Biochemist: The target is the DUF7344 domain-containing protein from Halalkalicoccus: MSIQTTPAEDVPTETVAEQPSISKDDLFHLLQNARRRAVLRYFAAHPGKEEFNMRAVAEAIAAWENETTVEQLSSDQRQRVYIALYQSHLPKLDDYGVIEYNQPRGLIVPTALTALFEPYLDEEFDAVPIDQRIAIPEDRSSLGSAVRSLLNR

The starting minibinder is: HGLSLEEIAERIYEKAVEIAKEKGMDEDKVLLEVNRILFRLMPESPGEASDAIMNISYMVMDIAQERAKQQ

Predicted structure:
């Protein structure tokens, strides 16, 4: 039962045009951390995706921070981002209503509030894979070995 | 001859669900407590033991995710 015992006789029918909101102070507070910004950039790079697995987000951010691929991440690089997201940043984004975080299942649903952050993310986030910066097109005709290498990742 | 990480995660998940049922507790709260215990067991230095625990934590999340879809 809710404490809402008080006469919440608000109009239960329609709340016209009610939008979730966040104060500017809270928005800029959330933007102060690089990993929280990276989470938001990850969502922007995947428009149309409604639900995210936190492991995939954490690994992408770790690869990004360390200018490497997910396959090449060290234990330390993975763990630092995993712990920070699981214990701190995802719960904080959830507390402010920017995401809905199912922590026991590692599932993240961005809310409409995420759009308010996009003008403050420093670059257009096209999700360019880090390994593109070192990827020489070795997929020439020796494709078989290249494909096997990628599939083993 | 030990259990794989996947088998360990499955047993942890099943035990968590069993405890939740026995004590009338919210399954989600028991699963979060499992992860809190895993973090306490994680060595401060990175290495095989801490990596295994992190992977077990992820696997428990995946199992919980899959079981929710079956309900």

Structural biologist: All the structures and binding effects we discuss are computed predictions, not measurements.

Biochemist: Would N35V/M42V in the binder disrupt binding?

Structural biologist: Yes, predicted binding is weaker, and the mutant has no reliable placement on the target. In helix 2, Asn35 hydrogen-bonds to and rests against the target's Tyr86, while Met42 grazes its Ile83. Valine cannot make that bond and is shorter than methionine, but either substitution could be responsible. The starting design remains our template.

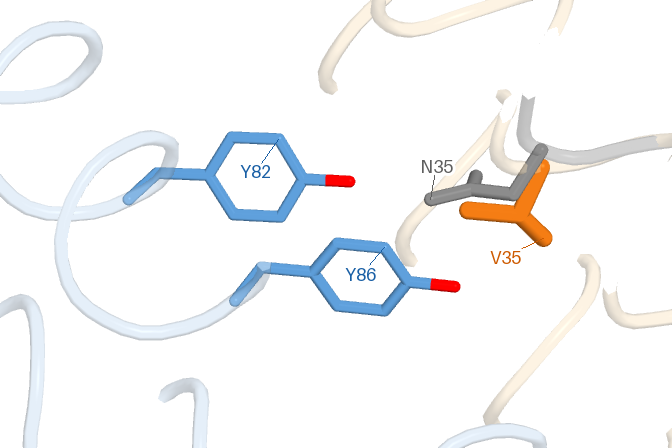
N35V near the target's Tyr82 and Tyr86, overlaid on the template's pose, with the old side chain gray, the new one orange and target residues blue. Here and below, any dashes link polar atoms that lie close in one sampled model; the text goes by what most predictions agree on, which may be fewer bonds.

Biochemist: How does binding shift, if at all, with S50G?

Structural biologist: It shifts upward in the prediction. Ser50, in helix 3, hydrogen-bonds to the target's Gln79, which glycine only brushes. However, the binder's Phe39 gains contact with target Ile83, and its Met42 with target Tyr82. Removing the side chain may let the surfaces settle closer. This mutant becomes the template.

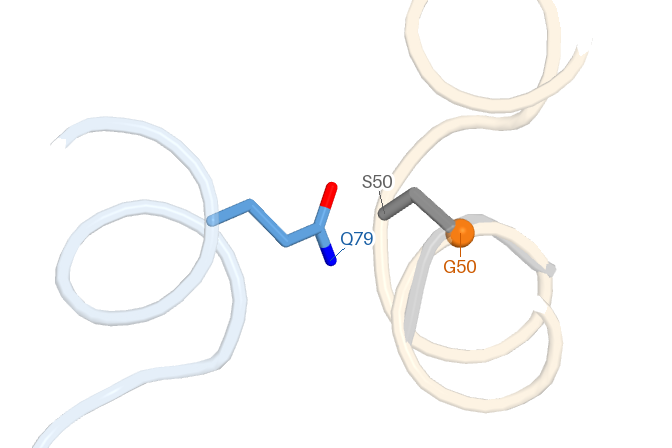
S50G beside the target's Gln79, with the old binder overlaid on the new pose.

Biochemist: Characterise the effect of D28F on binding.

Structural biologist: Strongly unfavourable in the model, with no dependable pose remaining. Asp28, in helix 2, lies against the target's Pro104 and forms a salt bridge with its Arg105. Phenylalanine removes the charge and adds bulk, probably a poor exchange beside an arginine. We keep the aspartate.

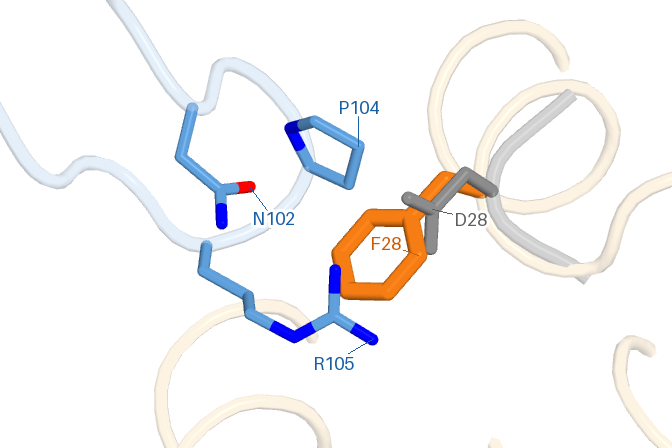
D28F near the target's Asn102, Pro104 and Arg105, overlaid on the template's pose.

Biochemist: Does A64Q impair binding?

Structural biologist: Yes, predicted binding is severely impaired. Ala64, in helix 3, nestles against the target's Arg105 and hydrogen-bonds to it through the backbone. The mutant cannot be placed with confidence, perhaps because a longer side chain obstructs that close approach. Alanine stays.

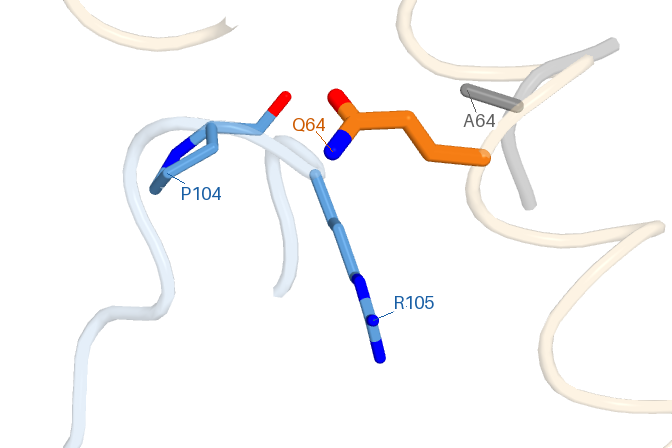
A64Q beside the target's Pro104 and Arg105.

Biochemist: Would L38K/Y58N disrupt binding?

Structural biologist: Yes, badly, by the prediction, and the binding geometry becomes uncertain. Leu38, in helix 2, has no persistent target contact, but Tyr58, in helix 3, lies against the target's Met54, Arg55 and Tyr82. Asparagine offers much less surface, while lysine at 38 might unsettle the binder's own packing. We cannot separate those effects, and neither substitution is kept.

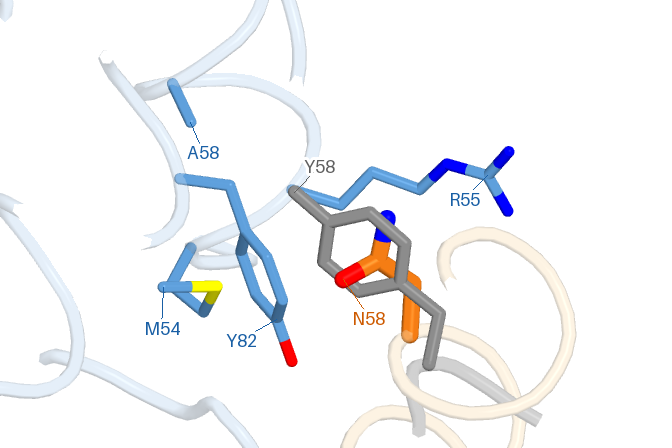
Y58N near the target's Met54, Arg55, Ala58 and Tyr82, overlaid on the template's pose.

Biochemist: Which way does binding move, if at all, with E33W?

Structural biologist: Predicted binding hardly moves, although the pose shifts. Neither glutamate nor tryptophan at this helix 2 position holds a lasting contact with the target, so the large ring appears to add nothing useful. The template is unchanged.

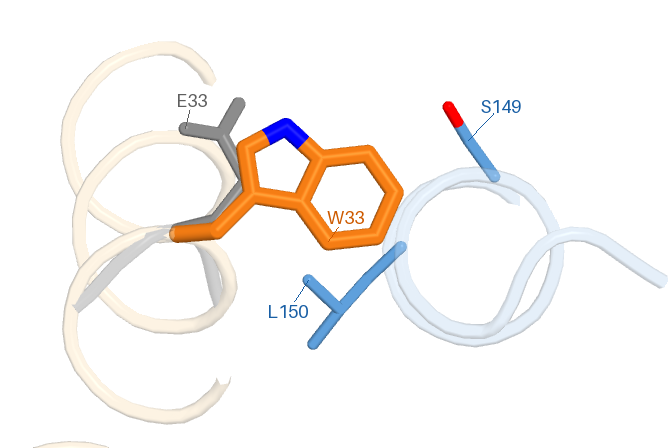
E33W with the target's Ser149 and Leu150, the old binder overlaid on the new pose.

Biochemist: How would you characterise K15Q?

Structural biologist: Neutral: modelled binding is essentially unaltered. Lys15 is in helix 1 and does not consistently touch the target, nor does glutamine. Its charge seems to matter little here, and we stay with the template.

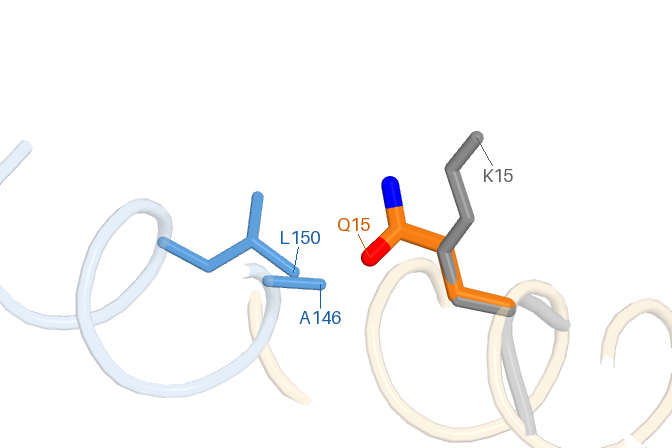
K15Q with the target's Ala146 and Leu150, the old binder overlaid on the new pose.

Biochemist: Does Q65F impair binding?

Structural biologist: Yes, the model has it binding less well. Gln65, in helix 3, hydrogen-bonds to the backbone of the target's Arg105 and contacts both that residue and Leu107. Phenylalanine retains only the Leu107 contact, and the binder's neighbouring Ala64 loses its hydrogen bond too. A new salt bridge from binder Glu27 to target Arg105 apparently cannot compensate. Glutamine stays.

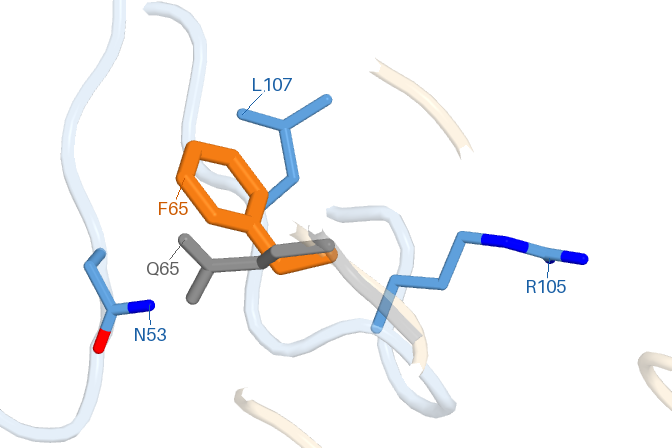
Q65F near the target's Asn53, Arg105 and Leu107, with the old binder overlaid on the new pose.

Biochemist: Would L31Q disrupt binding?

Structural biologist: Yes, predicted binding drops sharply, and no convincing pose emerges. Leu31, in helix 2, sits against the target's Pro104. The proline ring is a nonpolar surface, likely better matched by leucine than by an amide that needs hydrogen-bond partners. We retain leucine.

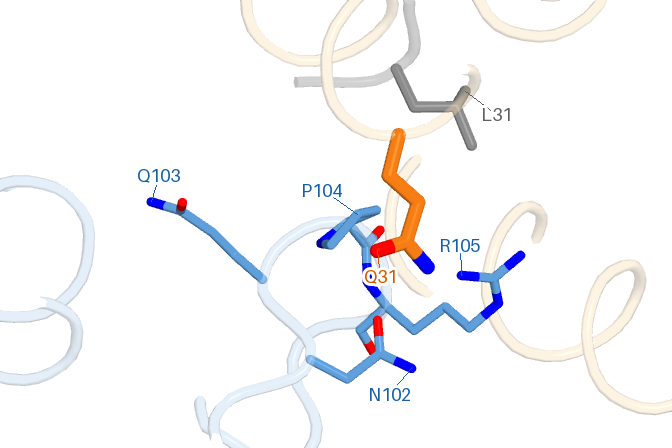
L31Q near the target's Asn102, Gln103, Pro104 and Arg105, overlaid on the template's pose.

Biochemist: How does binding shift, if at all, with P43I/D51N?

Structural biologist: It shifts far upward in the prediction. Neither proline nor isoleucine at 43, in helix 2, touches the target steadily here. In helix 3, Asn51 keeps the contact Asp51 has with the target's Ser75 but loses the hydrogen bond. Elsewhere, binder Glu27 gains a salt bridge to target Arg105, and binder Asp28 a hydrogen bond to target Asn102, while some contacts fade, including that of binder Leu31 with target Pro104.

Replacing proline may steady the helix, and removing a charge may ease burial, but neither substitution can claim the gain alone. Both enter the template.

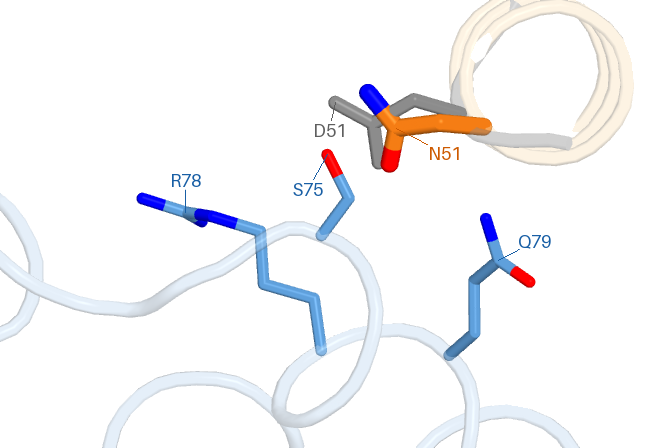
D51N beside the target's Ser75, Arg78 and Gln79.

Biochemist: Characterise the effect of Y58F.

Structural biologist: Very unfavourable: computed binding suffers greatly. Phenylalanine still meets the target's Arg55 and Tyr82 but loses its Met54, and binder Glu48 loses a hydrogen bond to target Ser75. Only a hydroxyl is removed, and it has no evident hydrogen bond to the target, so the contacts don't fully explain so large a loss. Tyrosine stays.

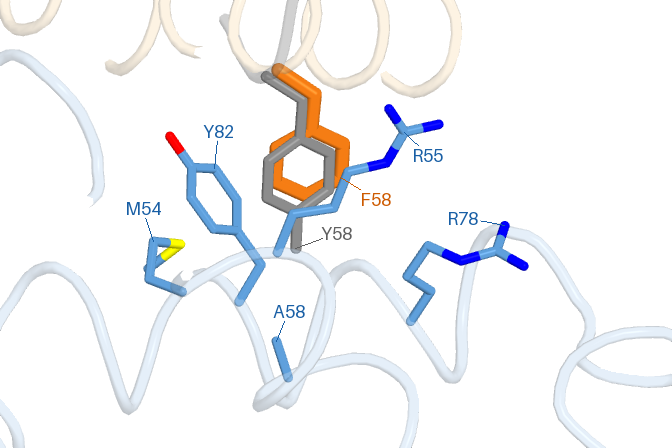
Y58F among the target's Met54, Arg55, Ala58, Arg78 and Tyr82.

Biochemist: Does L31I impair binding?

Structural biologist: Yes, binding is predicted to weaken. In this template Leu31 only skims the target's Pro104 and Arg105. Isoleucine sits more firmly on Pro104, but the binder's Glu27 loses its salt bridge to Arg105, and its Asp28 the hydrogen bond to target Asn102. With L31Q in mind, I infer that leucine's shape matters as well as its nonpolar character, and it stays.

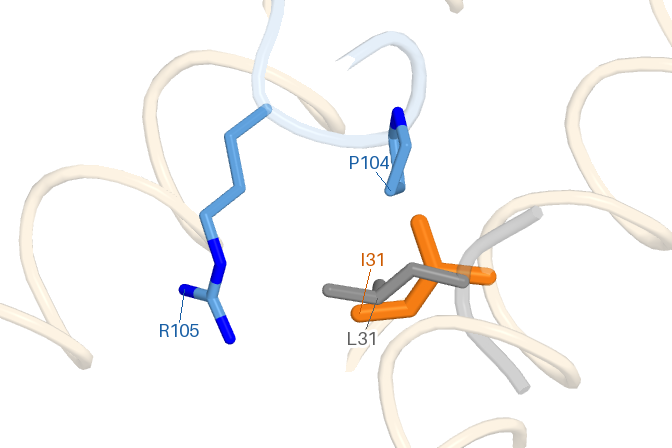
L31I beside the target's Pro104 and Arg105.

Biochemist: Would A68I disrupt binding?

Structural biologist: No, modelled binding looks undisturbed. Ala68, late in helix 3, only just reaches the target's Arg105, whereas isoleucine lies against it. There seems to be room for the larger residue, but the added contact brings no clear benefit, so we leave the template alone.

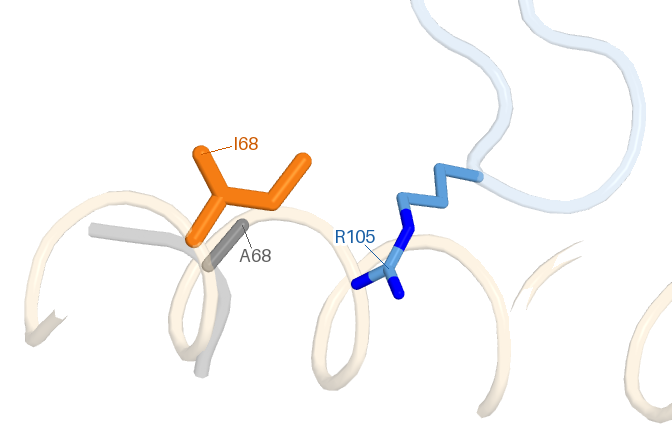
A68I beside the target's Arg105.

Biochemist: What shift in binding, if any, comes with A64K?

Structural biologist: A steep downward one is predicted, with no trustworthy pose. Where Ala64 fits closely and hydrogen-bonds to the target's Arg105, lysine brings length and a like charge. Repulsion may contribute, but neutral glutamine also fares badly, which points to size. Alanine remains.

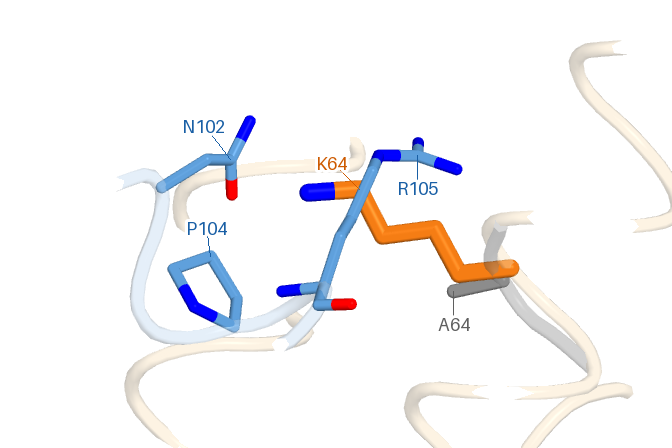
A64K near the target's Asn102, Pro104 and Arg105, overlaid on the template's pose.

Biochemist: Characterise the effect of F39I.

Structural biologist: Favourable: predicted binding improves. Phe39, in helix 2, contacts the target's Tyr82, Ile83, Tyr86 and Gln87, and isoleucine keeps all but Ile83. The binder's Asn35 gains hydrogen bonds to both tyrosines, and its Leu31 returns to target Pro104, although its Glu27 and Asp28 give up their links to target Arg105 and Asn102, respectively. The smaller hydrophobic residue may let the helix seat better. This is the new template.

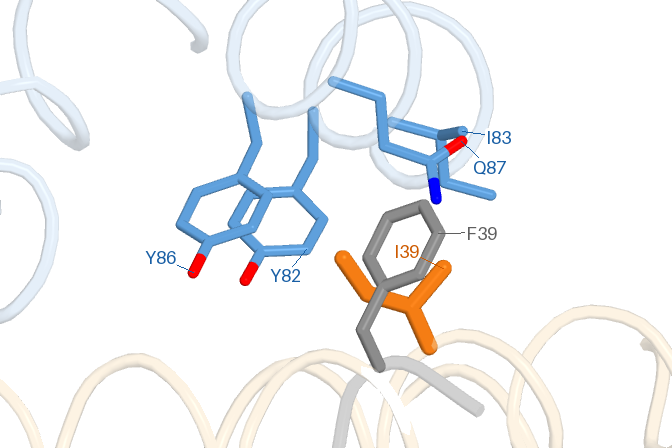
F39I among the target's Tyr82, Ile83, Tyr86 and Gln87.

Biochemist: Does S57T impair binding?

Structural biologist: Yes, according to the model. Ser57, in helix 3, hydrogen-bonds to the target's Tyr82, and so does threonine, but the bond from binder Asn55 to target Arg55 disappears. The extra methyl group may nudge the helix out of its preferred position. We keep serine.

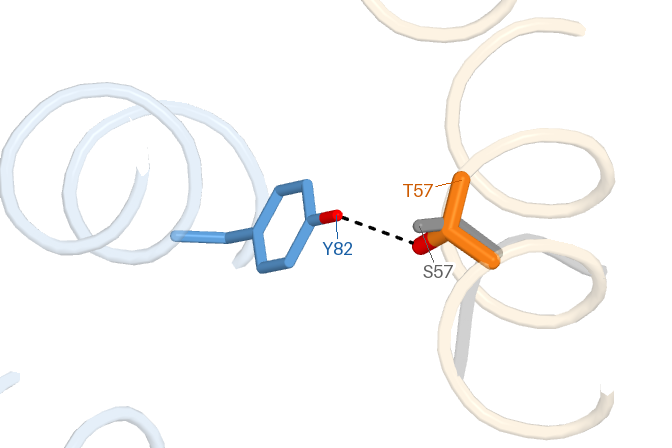
S57T beside the target's Tyr82.

Biochemist: Would N35D/N51D disrupt binding?

Structural biologist: Yes, computed binding declines. Asp35 still touches and hydrogen-bonds to the target's Tyr86 but lacks the bond Asn35 makes to its Tyr82. Position 51 contacts target Ser75 either way. Charged carboxylates are costlier to bury than amides, which could matter at either site, so I cannot single one out. Both asparagines stay.

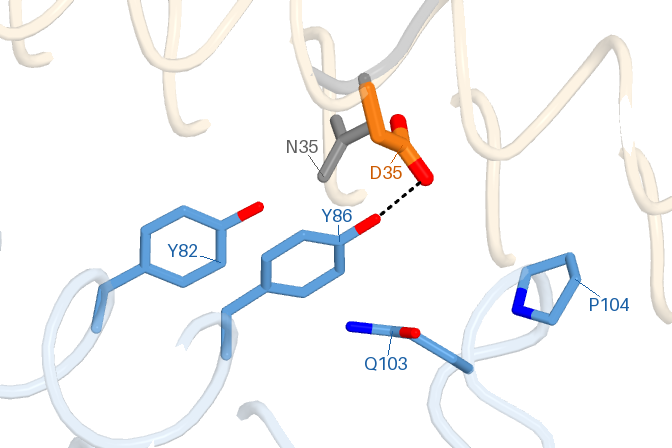
N35D near the target's Tyr82, Tyr86, Gln103 and Pro104.

Biochemist: How does binding shift, if at all, with A64F?

Structural biologist: It falls a long way in the prediction. Phenylalanine lies against the target's Arg105, but the backbone hydrogen bond of Ala64 is gone, as is the bond from binder Asn35 to target Tyr82. Polar, charged and aromatic replacements all do poorly here, suggesting there is too little room. The template stands.

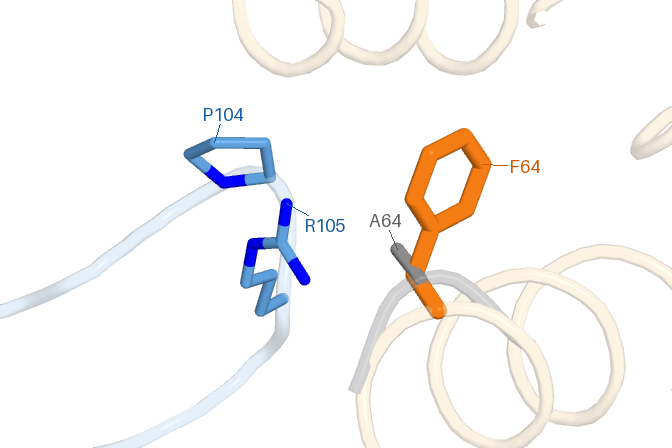
A64F beside the target's Pro104 and Arg105.

Biochemist: Which design is best overall?

Structural biologist: The one carrying F39I/P43I/S50G/D51N, which has a confidently modelled interface and is predicted to bind far better than the start: HGLSLEEIAERIYEKAVEIAKEKGMDEDKVLLEVNRILIRLMIESPGEAGNAIMNISYMVMDIAQERAKQQ

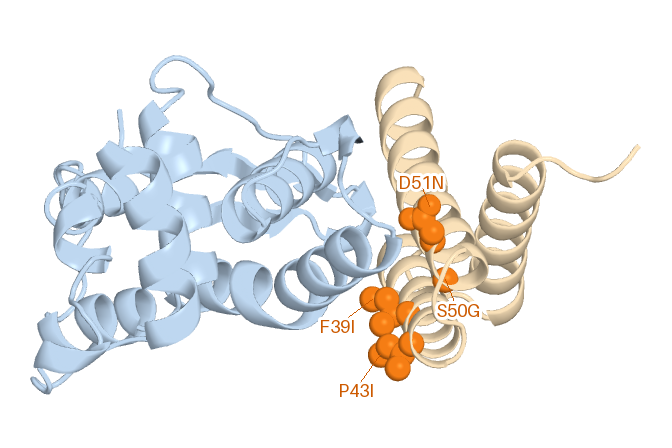
The whole final complex, with the target pale blue, the binder pale orange and side chains that differ from the start as orange spheres.

Biochemist: What does this target want from a binder?

Structural biologist: The predictions favour helices 2 and 3 covering the target's surface around Tyr82 and Tyr86 and its stretch from Gln103 to Leu107. Around the tyrosines, the binder supplies nonpolar bulk through Ile39, Met42, Met54 and Met61, with isoleucine preferred to phenylalanine at 39. Its Asn35 and Ser57 provide hydrogen bonds from compact, neutral side chains, and 58 favours tyrosine even over phenylalanine. Nearby, the models favour glycine at 50, and Ile43 with Asn51 as a pair, which in the final design touch the target's Ile83 and Ser75.

Around the target's Pro104 and Arg105, they favour leucine at binder position 31, aspartate at 28 for the salt bridge, a small alanine at 64, and glutamine at 65 to bond with the target's backbone. They argue against enlarging 64, putting an aromatic ring at 28 or 65, making 31 polar, branching the side chain next to the backbone at 31 or 57, or making 35 and 51 acidic together. The substitutions at 15, 33 and 68 make little predicted difference.